# A nanobody against a Rap1a immunity protein domain

The target is a Rap1a immunity protein domain-containing protein from Bradyrhizobium sp. STM 3843, possibly represented here by a single domain.

Target sequence: MSARTFLDNYDKYGVPMQDFYEKMLGANENGMSWANAAIEVEGGVKLYCMPDSLALAPQQNVQILRQYVTDHPEHAKRPFGLVLLSALRETFPCPAGKRP

Starting nanobody, numbered sequentially along the chain: QVQLQESGGGLVQPGGSLRLSCAASGLTFKVFLMGWFRQAPGKEREFVAMISWDGGSTDYADSVKGRFTISRDNGKNTVYLQMDSLKPEDTAVYYCAAAALPDRSGLRDAQVFSWGQGTQVTVSS

Computed backbone of the complex, before any changes:
């Protein structure tokens, strides 16, 4: 499922189905957060750097994805999980230094 | 790194008006809730107002409802607080805040992750 298709379906189906799409996106973000932590534990550089103790509601993950697709329409047909990762990297850049 | 800079504070007489501005840099402003908090001398920082990322929802402390209006301009990465009918009790340092919702919370329960340096508002004769 592309990021475009994800967002179009999210808007089309309204509130009852939006919870399902929000949980799907939240599960992807949670998986990425564990991968990011594992990279750091192994001495690598994190892919993105969220502020400590910040929790993101599922609706904010959707807004992060939506804003990225708006700013980078050429990426809209990529898988929504890959686009979410790119959006998180832009939204929460790590401090100065080389990135993986 | 988000950086927030307030402006527009000053001295005003009771019943007067001020407009605070907060410029944001270093993050995608359009994805976050933005808000205002204030801290009077000897008191804890208290919630004043919060606005959703698209401006579609707002919330206010009971003490400022009907007098204060929060707004945002996502094209300028700026959030505003219009303060009308000012009272001596509104005297405080006003802080701009960037926030996220912790799951299914109301706007007042938003989790602040970045603060401005503050701007002084003084309401006195």

All structures and binding effects described here are computed, and none is measured.

## CDR3 and the target loop from Pro51 to Ala57

The first candidate combines L33P in CDR1 with A100V and D103S in CDR3, and it is predicted to bind more tightly than the starting design. Binder Ala100 only grazes the target, whereas the larger Val100 packs against target Pro51, Leu56 and Phe92, a nonpolar group well suited to its branched side chain. Binder Asp103 lies at the fringe of target Ala57, while Ser103 makes a main-chain hydrogen bond with target Ala55 and also bonds to the backbone of Leu56. Binder Pro33, like the leucine before it, just brushes target Gln60.

Elsewhere, binder Leu101 gains packing on target Ala57, binder Gln111 loses its hydrogen bond to the backbone of target Ser53, and binder Phe113 parts from target Leu54. The three replacements share the credit, and all are carried forward as the parent sequence.

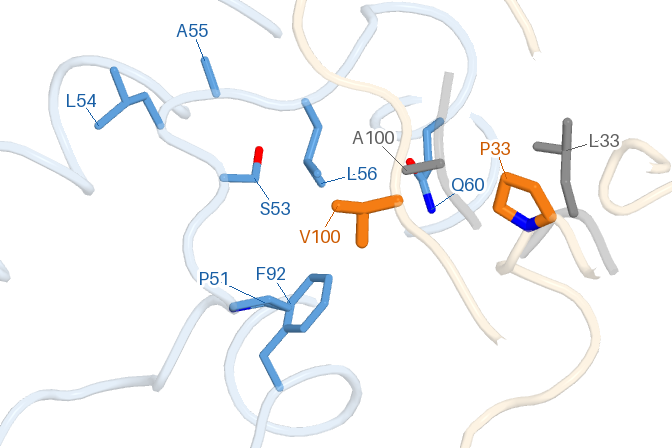
A100V and L33P near target Pro51, Leu56, Gln60 and Phe92, with old side chains in gray, new ones in orange and target residues in blue. Only one of the repeated predictions is pictured each time, with dashes for its possible hydrogen bonds; the description keeps to bonds found in a majority of the models.

## CDR1 and the target helices

The computed effect of V31L on binding is strongly detrimental. In the parent sequence, binder Val31 makes a backbone hydrogen bond to target Gln60 and packs against Gln63, Ile64 and Gln67 along the same helix. With leucine, the complex cannot be modelled reliably. The longer side chain may be more than this helical surface can accommodate, and valine stays.

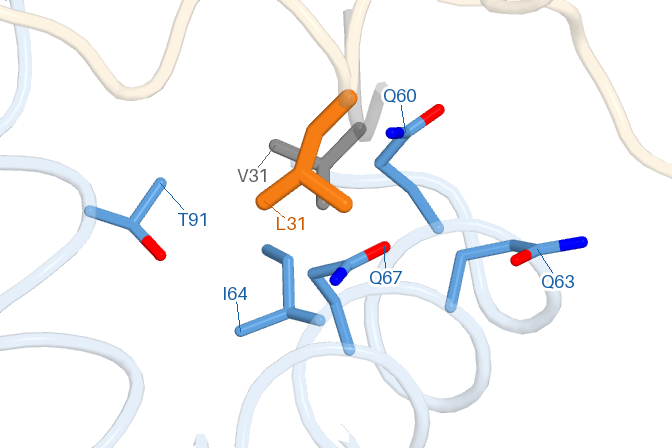
V31L beside target Gln60, Gln63, Ile64 and Gln67.

Incorporating V31S, P33E and Q111L together is expected to reduce affinity sharply. Serine gives up the nonpolar bulk that binder Val31 sets against the target helix, glutamate brings a charge near target Gln60, and leucine replaces binder Gln111, which rests on target Asp52. No dependable binding mode emerges. Any of the three could be responsible, and none is kept.

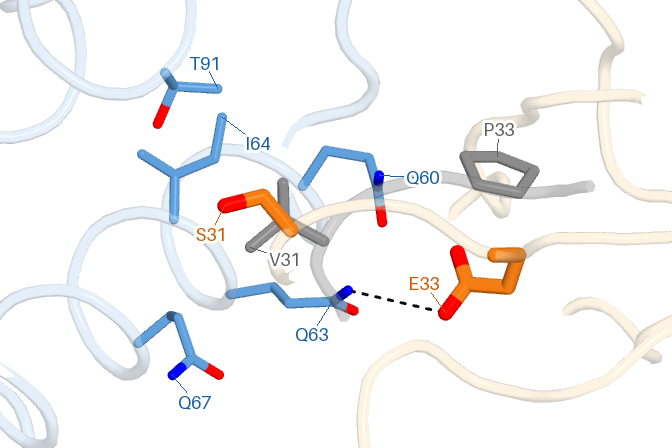
V31S and P33E with target Gln60, Gln63, Ile64 and Gln67.

Predicted affinity after T28I, F32L and S103G stands far below that of the parent sequence. Binder Thr28 has only glancing contact with target Gln67, Glu90 and Thr91, but Phe32 packs on target Thr91 and Phe92, and Ser103 bonds to the target loop. The candidate's placement is uncertain. Losing the aromatic ring or loosening CDR3 with glycine could each contribute, and the whole set is dropped.

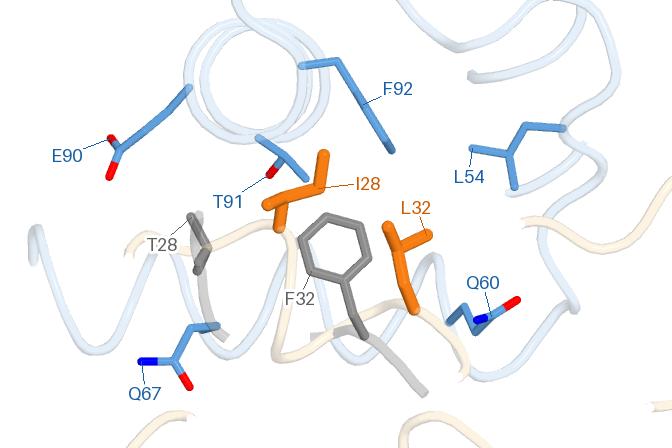
T28I and F32L near target Gln67, Glu90, Thr91 and Phe92.

## The side chains of CDR3

The next candidate carries V100A alone, restoring the starting residue, and it is modelled as a much looser binder than the parent sequence. Alanine lacks the two methyl groups with which binder Val100 reaches target Pro51, Leu56 and Phe92, and no convincing complex is found. Valine therefore appears to matter in its own right, at least alongside binder Pro33 and Ser103, and it is retained.

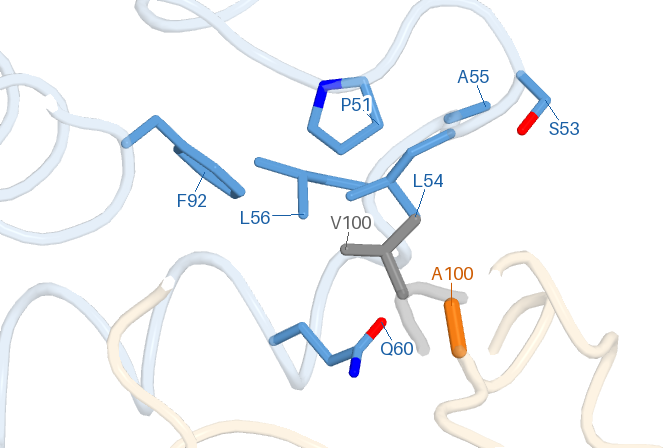
V100A facing target Pro51, Leu56 and Phe92.

The effect of L101K on binding is predicted to be highly unfavorable. Binder Leu101 packs on target Ala57, and its backbone forms hydrogen bonds with the main chain of that residue and with target Gln60. The lysine candidate has no well-defined position on the target. A flexible, charged side chain is plausibly a poor substitute against a small nonpolar residue, and leucine remains.

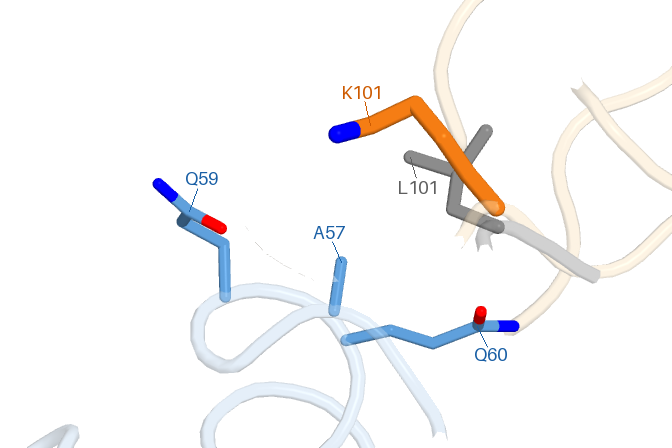
L101K, laid onto the parent pose, near target Ala57, Gln59 and Gln60.

Incorporating V100I is computed to lower affinity greatly. Isoleucine preserves the branching and nonpolar character of binder Val100 and adds just one carbon, yet the model no longer docks the binder with any certainty. Since alanine also fares poorly, the space among target Pro51, Leu56 and Phe92 seems to select for size. The parent sequence is unchanged.

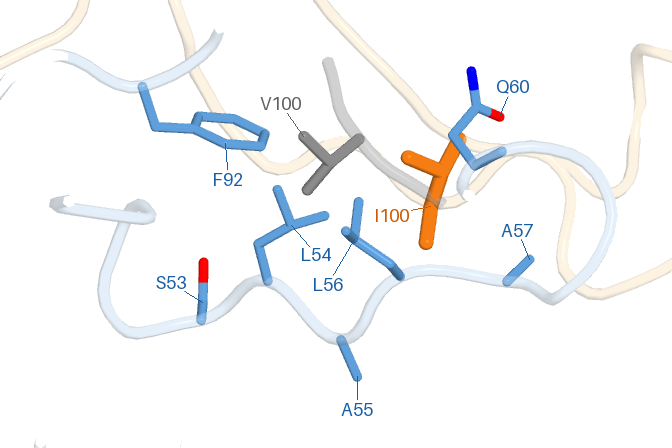
V100I beside target Leu54, Leu56, Gln60 and Phe92.

## The glutamine-rich helix and its flanks

Modelled affinity after K30L, in CDR1, falls far short of that of the parent sequence. Binder Lys30 packs on target Gln67 and makes a backbone hydrogen bond to target Gln63. Leucine could in principle keep that bond, but it gives no trustworthy complex. A long side chain with a charged tip may suit this polar surface better, and lysine is kept.

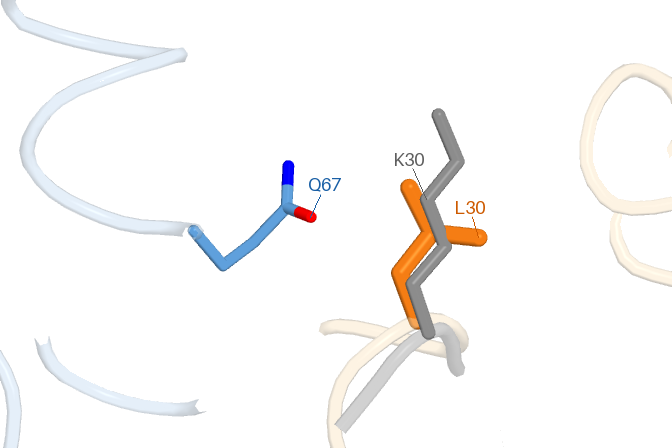
K30L next to target Gln67.

With W53S in CDR2, the candidate is predicted to be a far weaker binder than the parent sequence. The broad ring of binder Trp53 lies against target Gln59, Gln60 and Gln63, whose side chains offer both methylene groups and flat amides for packing. Serine cannot cover that area, which probably explains why no clear binding mode remains. Tryptophan stays.

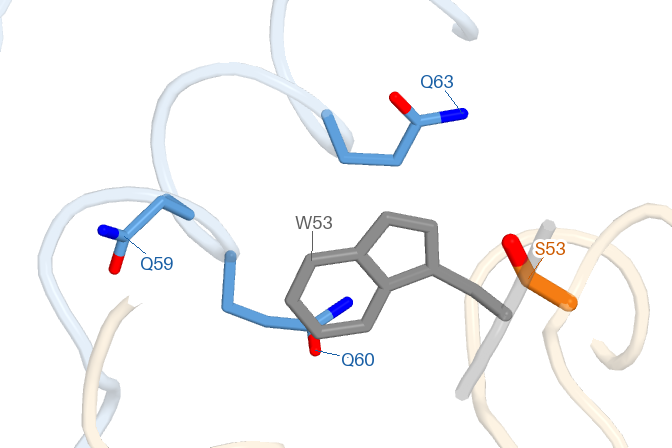
W53S facing target Gln59, Gln60 and Gln63.

The expected effect of V31I on binding is severely detrimental. Unlike leucine, isoleucine branches at the same carbon as valine, but it too leaves the binder without a reliable placement. The likely inference is that binder Val31 has little spare room against target Gln63, Ile64 and Gln67, whichever way an extra carbon is attached. The replacement is discarded.

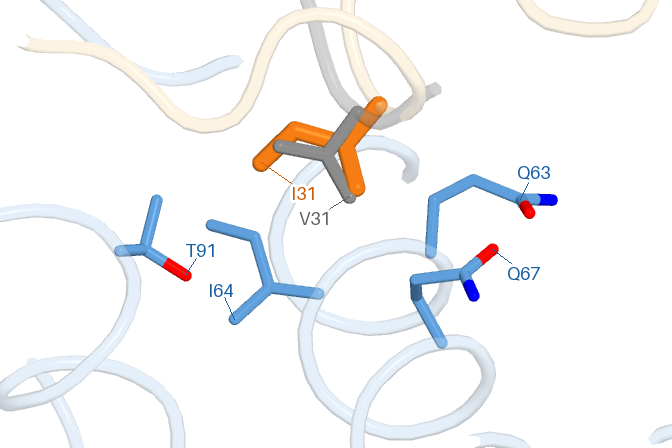
V31I among target Gln63, Ile64, Gln67 and Thr91.

Incorporating T28I, S103L and Q111W is predicted to weaken binding greatly. All three put larger, hydrophobic side chains at polar binder positions: Thr28 near target Glu90, Ser103 at the backbone of target Ala55 and Leu56, and Gln111 on target Asp52. The resulting complex is too uncertain to interpret. Crowding or lost polar interactions may be involved, but no single replacement can be blamed, and none is carried forward.

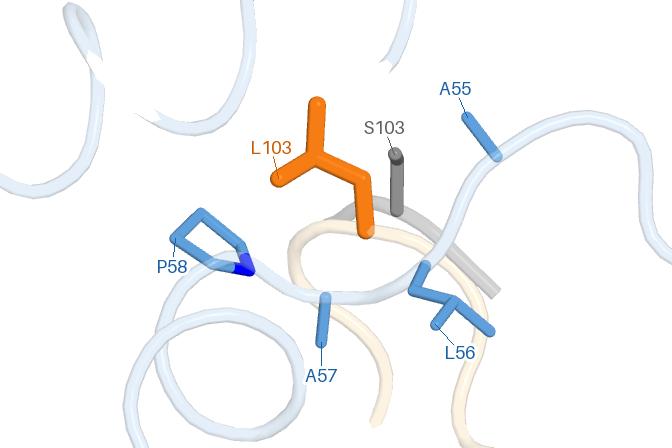
S103L, laid onto the parent pose, beside target Ala55, Leu56, Ala57 and Pro58.

Computed affinity after K30R stands above that of the parent sequence. Binder Arg30 packs on target Gln67 and keeps the backbone hydrogen bond to target Gln63, just as lysine does, so the contacts do not explain the gain. Arginine preserves the length and charge that leucine lacks, and its flat guanidinium group may lie more favorably against a glutamine. K30R joins the parent sequence.

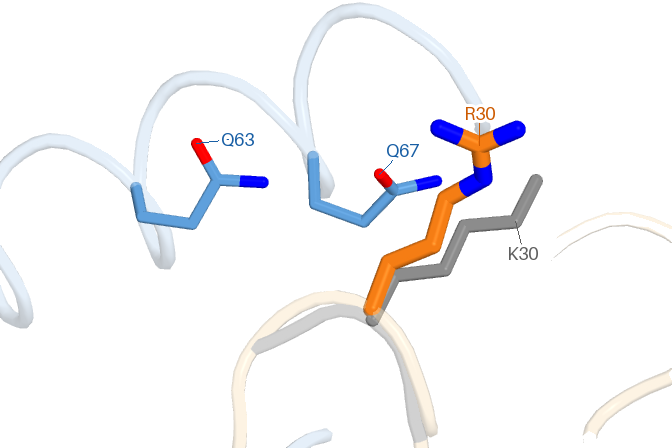
K30R with target Gln63 and Gln67.

## Around target Ala57, Glu90 and Phe92

The candidate bearing L101N is modelled as a much looser binder than the parent sequence. Asparagine is close to leucine in shape, but it presents a polar amide where binder Leu101 packs on target Ala57. No credible complex results, which suggests that shape alone is insufficient here. Leucine is retained.

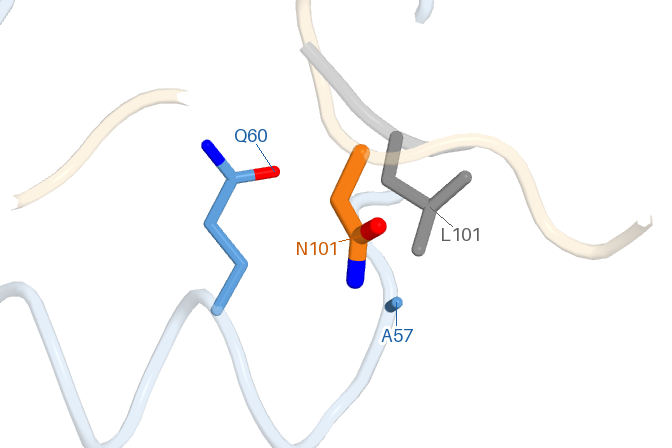
L101N, laid onto the parent pose, near target Ala57 and Gln60.

The predicted effect of F32Y on binding is strongly adverse. Tyrosine keeps the ring that binder Phe32 packs against target Thr91 and Phe92, adding only a hydroxyl, yet the binder's position becomes indeterminate. The hydroxyl may lack either room or a hydrogen-bonding partner. Phenylalanine stays.

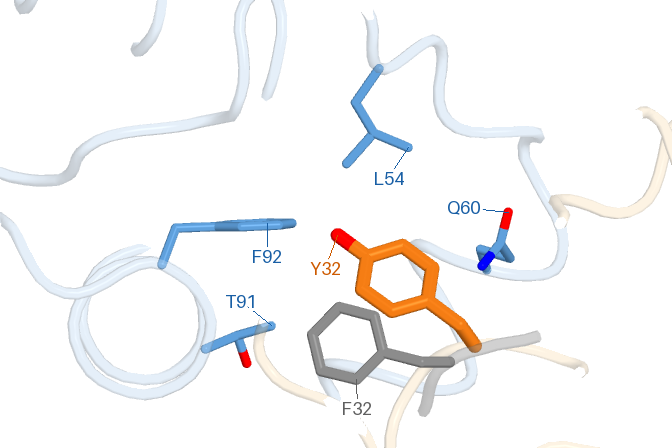
F32Y near target Leu54, Gln60, Thr91 and Phe92.

Incorporating T28K is expected to boost affinity. Binder Thr28 only skims target Gln67, Glu90 and Thr91, whereas Lys28 packs on Glu90 and forms salt bridges with both target Asp71 and Glu90. Its length and positive charge evidently bring an acidic patch within reach of CDR1. T28K is added to the parent sequence.

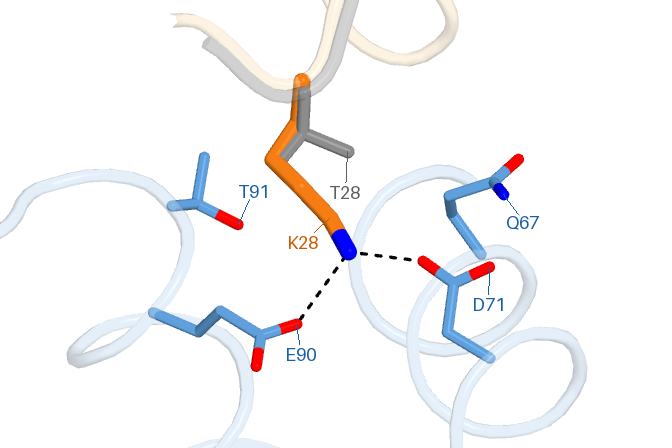
T28K with target Gln67, Asp71, Glu90 and Thr91.

Predicted affinity after L101R stands far below that of the parent sequence. Binder Arg101 still packs on target Ala57 and retains the backbone hydrogen bonds to Ala57 and Gln60, so the contacts leave the loss unexplained. As with lysine and asparagine, there may be a cost to holding a polar group at this site. The replacement is not kept.

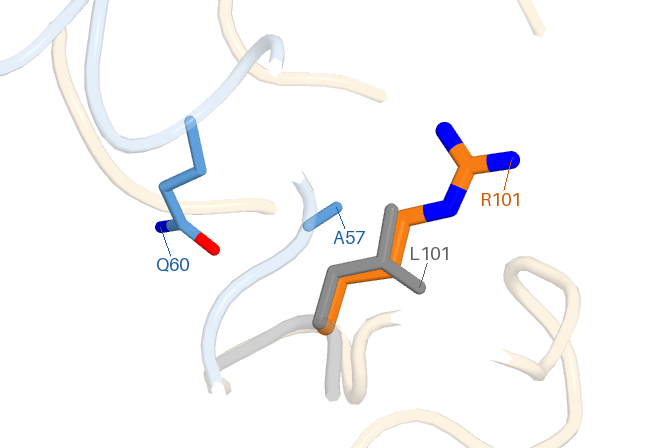
L101R beside target Ala57 and Gln60.

With L101P, the candidate is computed to bind much more loosely than the parent sequence. The binder adopts a different pose, in which Pro101 keeps a backbone hydrogen bond to target Gln60 but packs on target Gln63 and Ile64, losing both the packing and the main-chain bond at Ala57. Proline is nonpolar, but it has no backbone NH and restricts the loop, either of which could disturb that pairing. Leucine remains.

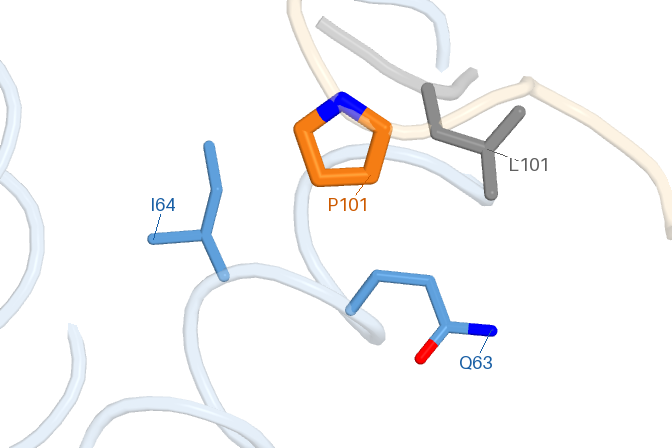
L101P near target Gln63 and Ile64, with the parent binder laid onto the candidate's pose.

The modelled effect of F32G on binding is highly detrimental. Glycine removes the entire side chain that binder Phe32 sets against target Thr91 and Phe92 and makes CDR1 more flexible, and no firm binding mode is found. Together with the tyrosine result, this suggests a close fit to the unsubstituted phenyl ring, which is retained.

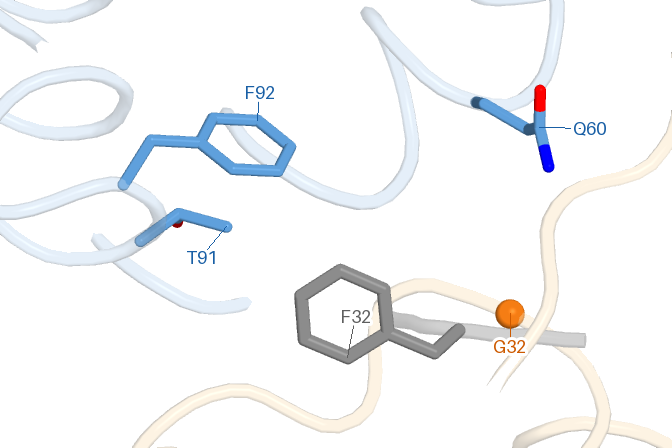
F32G facing target Gln60, Thr91 and Phe92.

## The interface as a whole

The best design carries T28K, K30R, L33P, A100V and D103S. It is predicted to bind far better than the starting nanobody, although confidence in its modelled interface is only moderate.

Final sequence: QVQLQESGGGLVQPGGSLRLSCAASGLKFRVFPMGWFRQAPGKEREFVAMISWDGGSTDYADSVKGRFTISRDNGKNTVYLQMDSLKPEDTAVYYCAAAVLPSRSGLRDAQVFSWGQGTQVTVSS

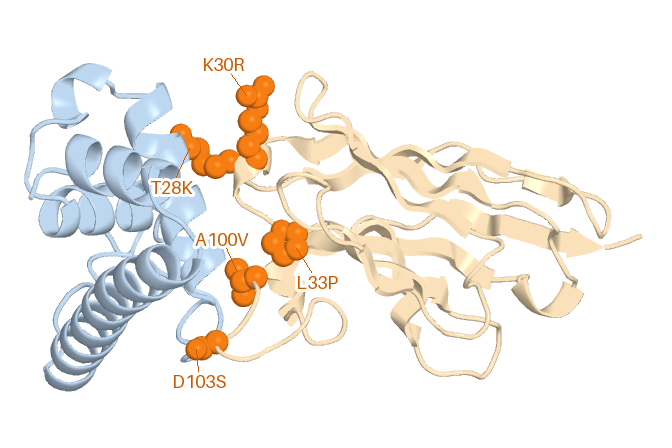
The final complex, with the target in pale blue, the binder in pale orange and the side chains that differ from the start as orange spheres.

The predictions favor a binder with closely fitted nonpolar side chains at the center. These are Val31 against target Gln63, Ile64 and Gln67, Phe32 against target Thr91 and Phe92, Val100 against target Pro51, Leu56 and Phe92, and Leu101 against target Ala57. The broad ring of binder Trp53 covers target Gln59, Gln60 and Gln63. CDR3 also pairs with the target's main chain, through binder Leu101 at Ala57 and Ser103 at Ala55, although serine is never tested in isolation.

In CDR1, the predictions also favor long, positively charged side chains: lysine at binder position 28 for target Asp71 and Glu90, and arginine at position 30 beside target Gln67. They disfavor enlarging binder Val31 or Val100 by even one carbon, adding a hydroxyl to Phe32, and cutting back Phe32, Trp53 or Val100. Leucine at position 30 and a charged residue, asparagine or proline at position 101 are likewise expected to weaken binding.